Student: A phenylalanine sits in a loop just beyond a helix on our target, L-fucose mutarotase, and an antibody Fv is placed over both.

The target is: MLKGIHPALSPELLKTLAEMGHGDEIVLADAHFPAHSLHKNVIRADGISIDILLEAITPLFEFDAYVDAPLLMMKAVEGDSLDPNVETRYLNAIESAVGFTPNLTCLERFDFYTRAKQAYAVVVSGEIAKYGNIIIKKGVTPIL

The starting design is: VH: EVTLKESGPALVKPTQTLTLTCTFSGFSASSDKVGLGWIRQPPGKALEWLANIYWIDIKFYNPSLKNRLTISKDTSKNQVVLTMTNMDPVDTATYYCARIKFLAFGVWGQGTMVTVSS VL: DIQMTQSPSSLSASVGDRVTITCLASEDIRGYLAWYQQKPGKAPKLLIYAASELESGVPSRFSGSGSGTDYTLTISSLQPEDFATYYCQQVKNNIYTFGGGTKVEIK

This is the structural model for those sequences.
């Protein structure tokens, strides 16, 4: 446990966030997501919901300013139901942590999987919501 | 108690640049991590959003006006400043400053009327 | 640019009436819609955010509903102090658009 660092941030996750460069993406995956089948760099955060991971990560993390939407989520496939509050819960967590709401775009399921394969890492969470995956694009960290 | 107060000229001539200041109190922009926005309302007409600024210096502008607008902050004075160039009589309106809460405007100033005429 | 069509533009109602005001967005705004009340000579006041979330201190007779492109503000039992103009506001990708307003007059 480090002072000023949220306890949801494992040493491996902290290392990964520090290694990521401008334009690198990280996937926060719900518990249904086939992370180990899709990606070689999987970080486990079992039992931690994605809104908590967002609260922990986003204060350390500049969003990419050169894209229309640094946040990406999945669309539900036709004929499936979606908890209408999942996206709102995530955006509220980000706003509470960093003081603004970044732009967000939703991708079709297979486009999301393609994008996730290209990410720097995939974090597997305890989030049980269907379509609860979110990709975050890192921006330039200002020097303090 | 949260307060916002708009200040600036009541009268501006066509082509001049308008500068409006929002002075806020009762919260810390950095520790409360909040944003501020500008909205205007021509007499008898609907509200029109102009620009937002967040404490981390992220800015968003109304696309139809973005070439005329600049928003900035002075954290040492608890102020947000809006500049609008090339004023025209159609820009006559009450100008409001407001605090942003989850993609909405939760606290508003009383507004300042700006008239643009020769 | 997302356009908001608000209807009706005005209405008259009696104290105790149920009043509904609608906003139609030109595209899906995913529930990111707010409602404001504005009395003559005053700044707007936030009533509802995120389509259905009641702002603190707002009477429970106000409620919001809707999804996609269609949104509704309801006043379940109109009171004399509810005389005002009501505005909806969408926000998608941090670009804000207001509806044209609905003036509510009390008989």
């Amino acid at each position: 446990m480090l002072k000023g660092i949220h306890p949801a941030l494992s040493p491996e996750l902290l290392k990964t966030l520090a290694e990521m460069g401008h334009g690198d993406e990280i996937v926060l995956a719900d518990a249904h997501f086939p992370a180990h089948s899709l990606h070689k760099n999987v970080i486990r955060a079992d039992g931690i919901s994605i809104d908590i991971l967002l609260e922990a990560i986003t204060p350390l993390f500049e969003f990419d300013a050169y894209v229309d939407a640094p946040l990406l989520m999945m669309k539900a496939v036709e004929g499936d139901s979606l908890d209408p509050n999942v996206e709102t819960r995530y955006l509220n967590a980000i706003e509470s942590a960093v003081g603004f709401t970044p732009n967000l775009t939703c991708l079709e399921r297979f486009d999301f999987y393609t994008r996730a394969k290209q990410a720097y890492a995939v974090v597997v969470s305890g989030e049980i919501a269907k379509y609860g995956n979110i990709i975050i694009k890192k921006g330039v960290t200002p020097i303090l | 108690e949260v307060t916002l107060k708009e200040s600036g000229p009541a009268l501006v001539k066509p082509t001049q640049t308008l500068t409006l200041t929002c002075t806020f109190s009762g919260f810390s922009a950095s520790s409360d991590k909040v944003g501020l926005g500008w909205i205007r309302q021509p007499p008898g007409k609907a509200l029109e959003w102009l620009a937002n600024i967040y404490w981390i210096d992220i800015k968003f502008y109304n696309p139809s006006l973005k070439n005329r607008l600049t928003i900035s902050k002075d954290t040492s004075k608890n102020q947000v400043v809006l500049t609008m160039t090339n004023m025209d009589p159609v820009d006559t309106a009450t100008y409001y400053c407001a605090r942003i809460k989850f993609l909405a405007f939760g606290v508003w100033g009383q507004g300042t009327m700006v008239t643009v005429s020769s | 640019d997302i356009q908001m069509t608000q209807s009706p533009s005005s209405l008259s109602a009696s104290v105790g009436d149920r009043v509904t005001i609608t906003c139609l967005a030109s595209e899906d705004i995913r529930g990111y819609l707010a409602w404001y009340q504005q009395k003559p000579g005053k700044a707007p006041k936030l009533l509802i955010y995120a389509a259905s979330e009641l702002e603190s201190g707002v009477p429970s007779r106000f409620s919001g509903s809707g999804s996609g492109t269609d949104y509704t503000l309801t006043i379940s039992s109109l009171q004399p102090e509810d005389f005002a103009t009501y505005y909806c506001q969408q926000v998608k990708n941090n670009i804000y658009t207001f509806g044209g307003g609905t003036k509510v007059e009390i008989k």

How do they meet?

Tutor: All structures and outcomes here are computed predictions, not measurements. Binder residues are marked HC or LC, for heavy or light chain, and numbered sequentially along each. Your phenylalanine, target Phe100, lies against HC Tyr54, HC Ile56 and HC Ile58. On the target helix, HC Phe102 meets Asn92 and Glu95, while LC Arg30 and LC Tyr32 reach Glu87.

Student: What happens with HC Ile56→Val, LC Gly31→Leu and LC Tyr32→Lys?

Tutor: Predicted binding is much stronger, and all three are carried forward. In CDR-L1, LC Lys32 forms a salt bridge with target Glu87, where tyrosine offers a hydrogen bond and packing against Glu87 and Leu91. LC Leu31 covers target Pro84 and Asn85, which glycine leaves alone. HC Val56 keeps the contact with target Phe100. Charge pairing and added packing may both help, but this mutant cannot separate them.

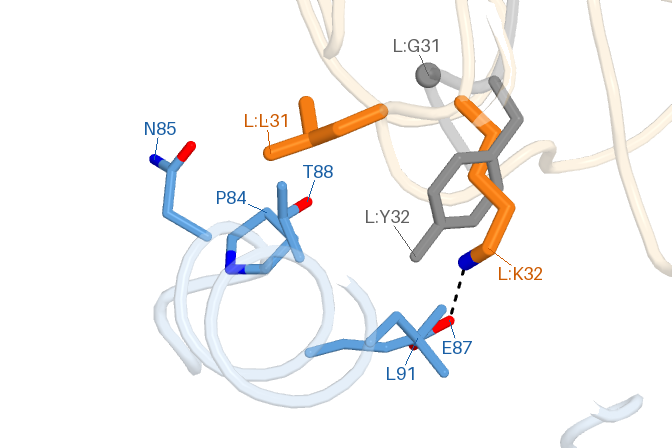
LC Tyr32→Lys and LC Gly31→Leu, old side chains gray and new ones orange, with target Pro84, Asn85, Glu87 and Leu91 in blue. The close-ups each come from a single predicted structure, whose polar contacts are dashed; only those that persist from model to model count as bonds in the text.

Student: And HC Ile100→Lys, HC Phe102→Asn and LC Asn94→Tyr?

Tutor: That mutant comes out far behind in the prediction, with no reliable placement on the target. LC Asn94, in CDR-L3, hydrogen-bonds to target Asn103 and the Thr101 backbone, which a bulky tyrosine might prevent. Either CDR-H3 substitution, near target Glu95, could also be responsible.

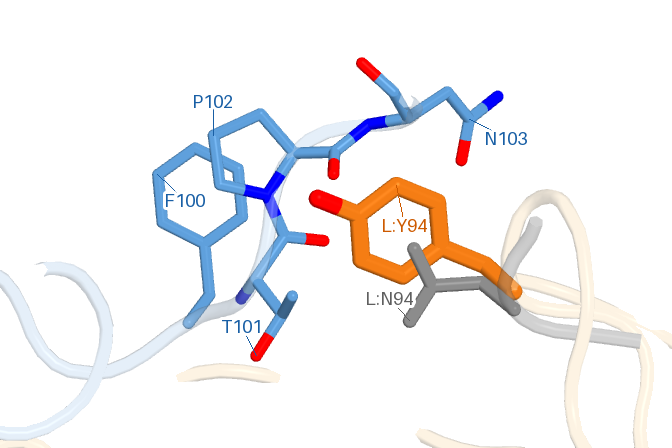
LC Asn94→Tyr, laid onto the earlier design's pose, beside target Thr101 and Asn103.

Student: What about HC Tyr54→Glu, HC Lys101→Arg and LC Leu31→Phe?

Tutor: It is much less likely to bind, by the model, and its new contacts are too uncertain to read. Glutamate puts a charge where a ring rests on target Phe100, and phenylalanine may fit target Pro84 and Asn85 less well than leucine. HC Lys101 only grazes target Glu95. No single cause is established.

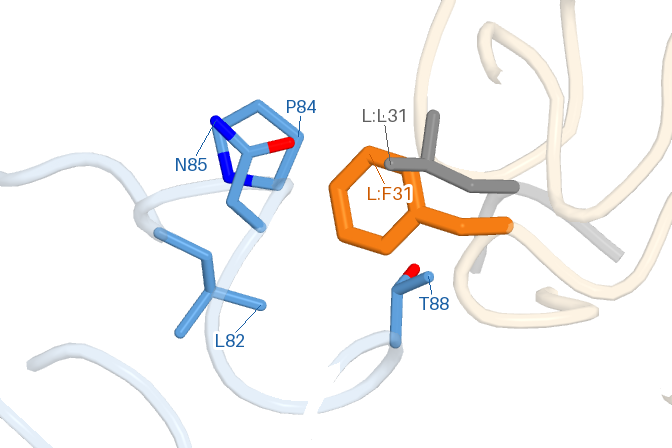
LC Leu31→Phe near target Pro84 and Asn85.

Student: How do HC Lys33→Ser, HC Val56→Trp and HC Lys101→Thr fare?

Tutor: Predicted binding is far weaker, and no dependable arrangement emerges. Both lysines touch the target only lightly, whereas the CDR-H2 valine sits against target Phe100. Crowding by tryptophan is plausible, though losing two positive charges may matter too.

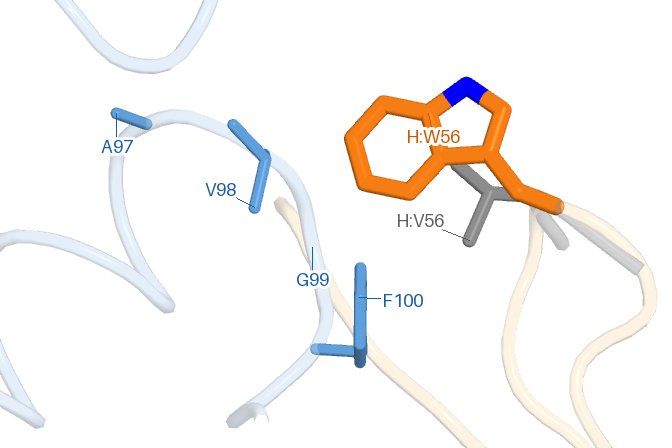
HC Val56→Trp, laid onto the earlier design's pose, beside target Gly99 and Phe100.

Student: What does HC Phe102→Lys do alone?

Tutor: It comes out ahead in the prediction and becomes the best design so far. Both residues lie against target Asn92 and hydrogen-bond through their backbone to Glu95. A positive charge may suit that glutamate's surroundings, but no salt bridge appears, and the contacts leave the gain unexplained.

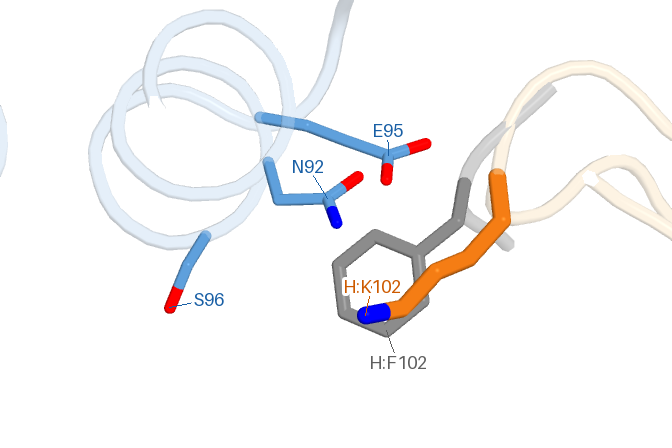
HC Phe102→Lys with target Asn92, Glu95 and Ser96.

Student: And HC Phe60→Tyr?

Tutor: Predicted binding is about unchanged, so phenylalanine stays. It has no steady target contact, and tyrosine merely brushes target Phe100 and Thr101, apparently too lightly to matter.

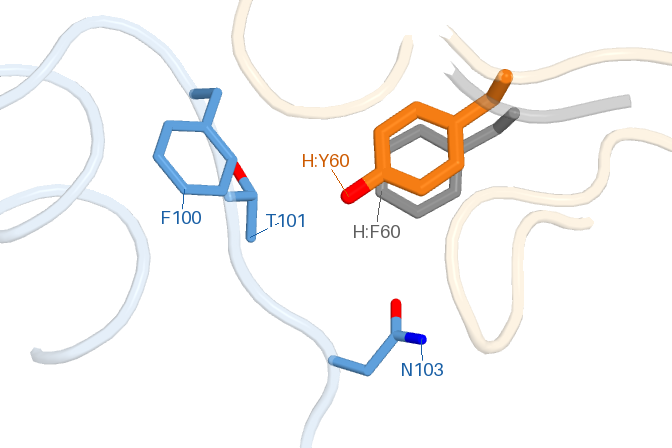
HC Phe60→Tyr near target Phe100, Thr101 and Asn103.

Student: What follows from HC Ser31→Thr with HC Lys102→Phe?

Tutor: This mutant is less likely to bind, by the model. Neither residue at HC 31 holds a target contact, and HC 102 still meets target Asn92 and Glu95. Undoing the earlier lysine gain is the likely cause.

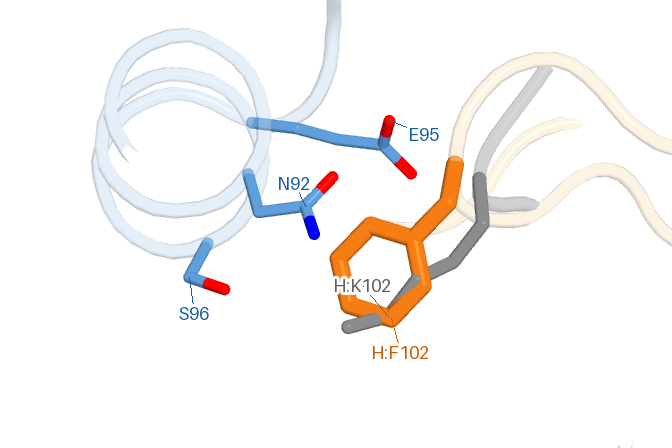
HC Lys102→Phe beside target Asn92, Glu95 and Ser96.

Student: And HC Lys102→Phe with HC Ile100→Thr?

Tutor: Predicted binding is stronger, and both enter the best design so far. The ring now lies along the target helix against Thr88, Leu91, Asn92 and Glu95. Its backbone hydrogen bond disappears, as do the contacts of HC Leu103 with target Thr101 and LC Arg30 with target Cys106.

Only HC Thr100 distinguishes this design from the first mutant, which it surpasses. Threonine has no steady target contact, so I infer an indirect effect: the smaller, more polar residue may let CDR-H3 seat the ring differently.

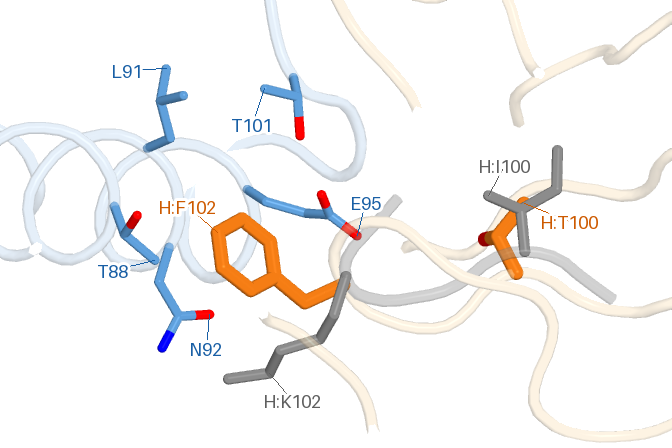
HC Lys102→Phe and HC Ile100→Thr with target Thr88, Leu91, Asn92 and Glu95.

Student: What about HC Ile58→Tyr and LC Lys32→Leu?

Tutor: The pair falls far behind in the prediction. HC 58 still contacts target Phe100, and HC Leu103 regains target Thr101. LC Leu32 reaches target Leu91 but, being uncharged, loses the salt bridge to Glu87. That loss is my main suspect, although the tyrosine may contribute.

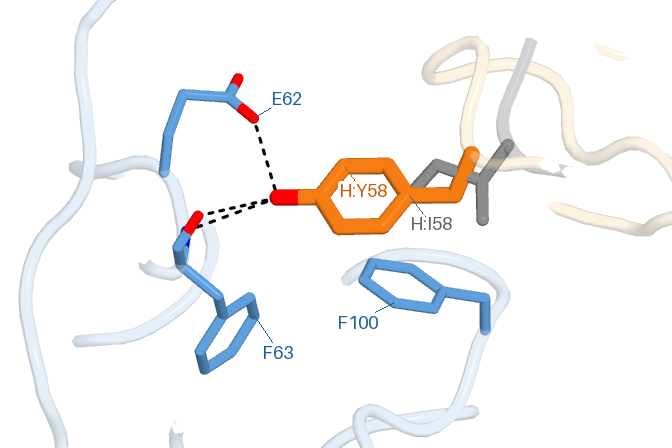
HC Ile58→Tyr near target Glu62, Phe63 and Phe100.

Student: How does LC Lys32→Tyr do by itself?

Tutor: Predicted binding is much weaker. Tyrosine hydrogen-bonds to target Glu87 and rests against it and Leu91, but the salt bridge goes, and LC Leu31 loses target Asn85. A new contact between HC Phe60 and target Phe100 does not compensate. This isolates the lysine's value and suggests that charge matters more here than ring packing.

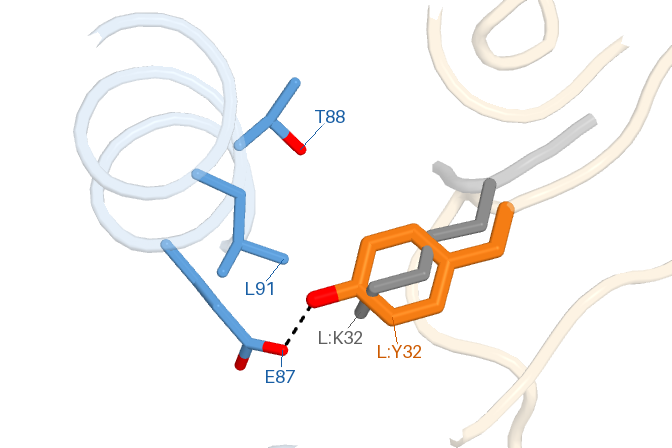
LC Lys32→Tyr with target Glu87, Thr88 and Leu91.

Student: What if LC Lys32→Tyr comes with HC Gly35→Ser and HC Phe102→Lys?

Tutor: By the model, that mutant is far less likely to bind. The salt bridge from LC 32 goes again, and HC Lys102 trades the ring's helix packing for just a backbone hydrogen bond to target Glu95. LC Asn93 also loses its hydrogen bond to the target Leu104 backbone. HC Ser35 skims target Gly99 and HC Trp55 gains target Val98 and Gly99, evidently too little in return.

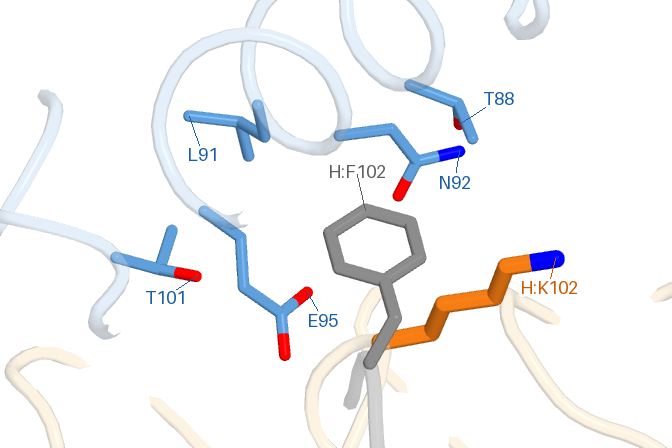
HC Phe102→Lys with target Thr88, Leu91, Asn92 and Glu95.

Student: And HC Trp55→Ser?

Tutor: It comes out about level in the prediction and is not kept. Tryptophan has no steady target contact in the best design so far, so there is probably little to lose. Serine grazes target Val98, which HC Lys33 now also contacts.

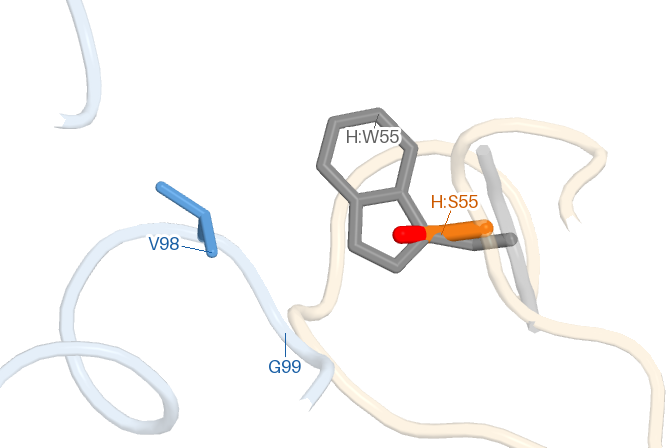
HC Trp55→Ser beside target Val98 and Gly99.

Student: What does HC Ser31→Thr do alone?

Tutor: Predicted binding hardly changes, and serine stays. Neither side chain engages the target from this CDR-H1 position, which supports attributing the earlier paired loss to HC Lys102→Phe.

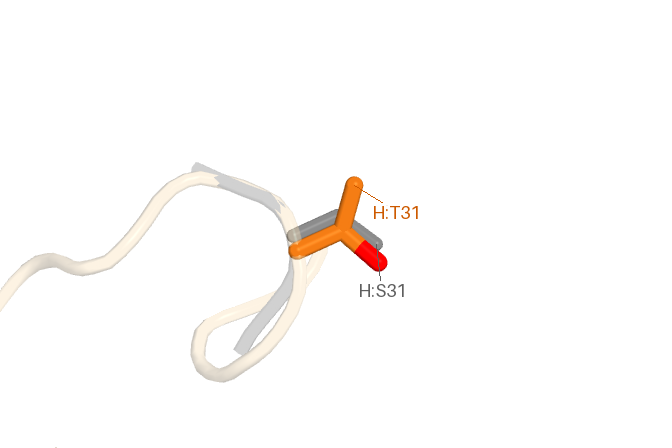
HC Ser31→Thr, with no target residue close enough to draw.

Student: And HC Ala104→Ser?

Tutor: It is about as likely to bind, by the model, so alanine remains. This CDR-H3 position makes no steady target contact with or without the hydroxyl.

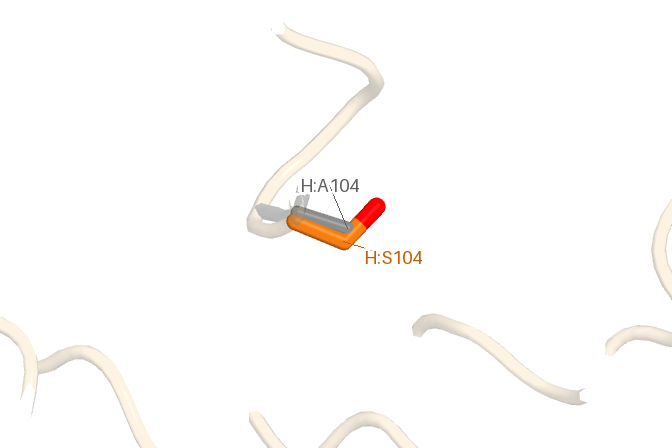
HC Ala104→Ser, with no target residue near enough to show.

Student: What about HC Val56→Ile, HC Thr100→Ile and HC Gly106→Ser?

Tutor: Predicted binding is weaker. HC 56 still meets target Phe100, and HC 106 stays out of contact. HC Ile100 brushes target Glu95, while HC Phe102 regains its backbone hydrogen bond there but loses target Thr88 and Leu91. Added contacts from HC Leu103 and LC Arg30 do not make up the difference. This fits the idea that HC Thr100 helps seat the ring, though three substitutions cannot prove it.

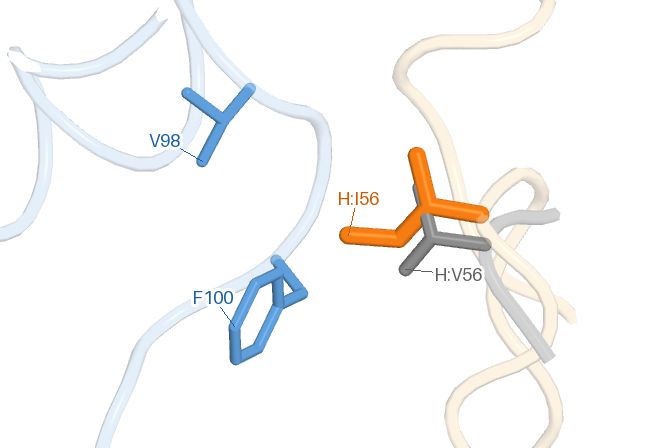
HC Val56→Ile beside target Val98 and Phe100.

Student: Which design is best overall?

Tutor: The one carrying HC Ile56→Val, HC Ile100→Thr, LC Gly31→Leu and LC Tyr32→Lys. Its predicted binding is much stronger than the starting design's, and its interface is modelled with confidence.

Its sequence is: VH: EVTLKESGPALVKPTQTLTLTCTFSGFSASSDKVGLGWIRQPPGKALEWLANIYWVDIKFYNPSLKNRLTISKDTSKNQVVLTMTNMDPVDTATYYCARTKFLAFGVWGQGTMVTVSS VL: DIQMTQSPSSLSASVGDRVTITCLASEDIRLKLAWYQQKPGKAPKLLIYAASELESGVPSRFSGSGSGTDYTLTISSLQPEDFATYYCQQVKNNIYTFGGGTKVEIK

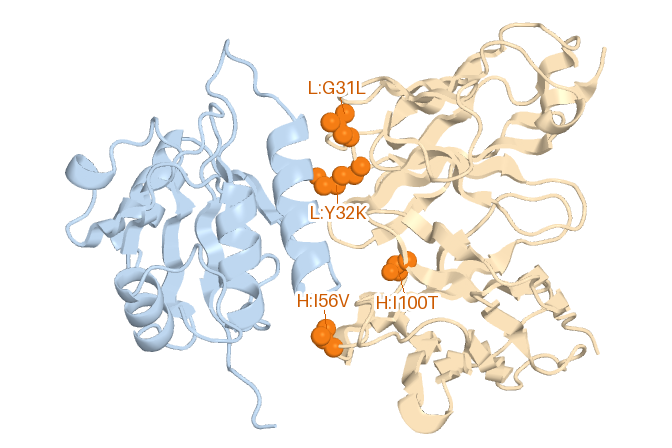
The final complex, target pale blue and binder pale orange, with side chains that differ from the start as orange spheres.

Student: So what does this target want from a binder?

Tutor: The predictions favor positive charge at target Glu87, supplied by LC Arg30 and, with the clearest evidence, LC Lys32. Nearby, LC Leu31 covers target Pro84 and Asn85. Along the helix they favor aromatic HC Phe102 when paired with HC Thr100; with HC Ile100, lysine does better than the ring.

Target Phe100 is met by the hydrophobic surfaces of HC Tyr54, HC Val56 and HC Ile58. The small amides of LC Asn93 and LC Asn94 hydrogen-bond to the stretch that follows, and HC Lys33 bonds to the target Ala97 backbone, though none of these is tested alone.

The predictions argue against giving up the charge at LC 32. More tentatively, since those substitutions come in groups, they discourage charge or extra bulk in the cluster around target Phe100, and large rings at LC 31 or LC 94.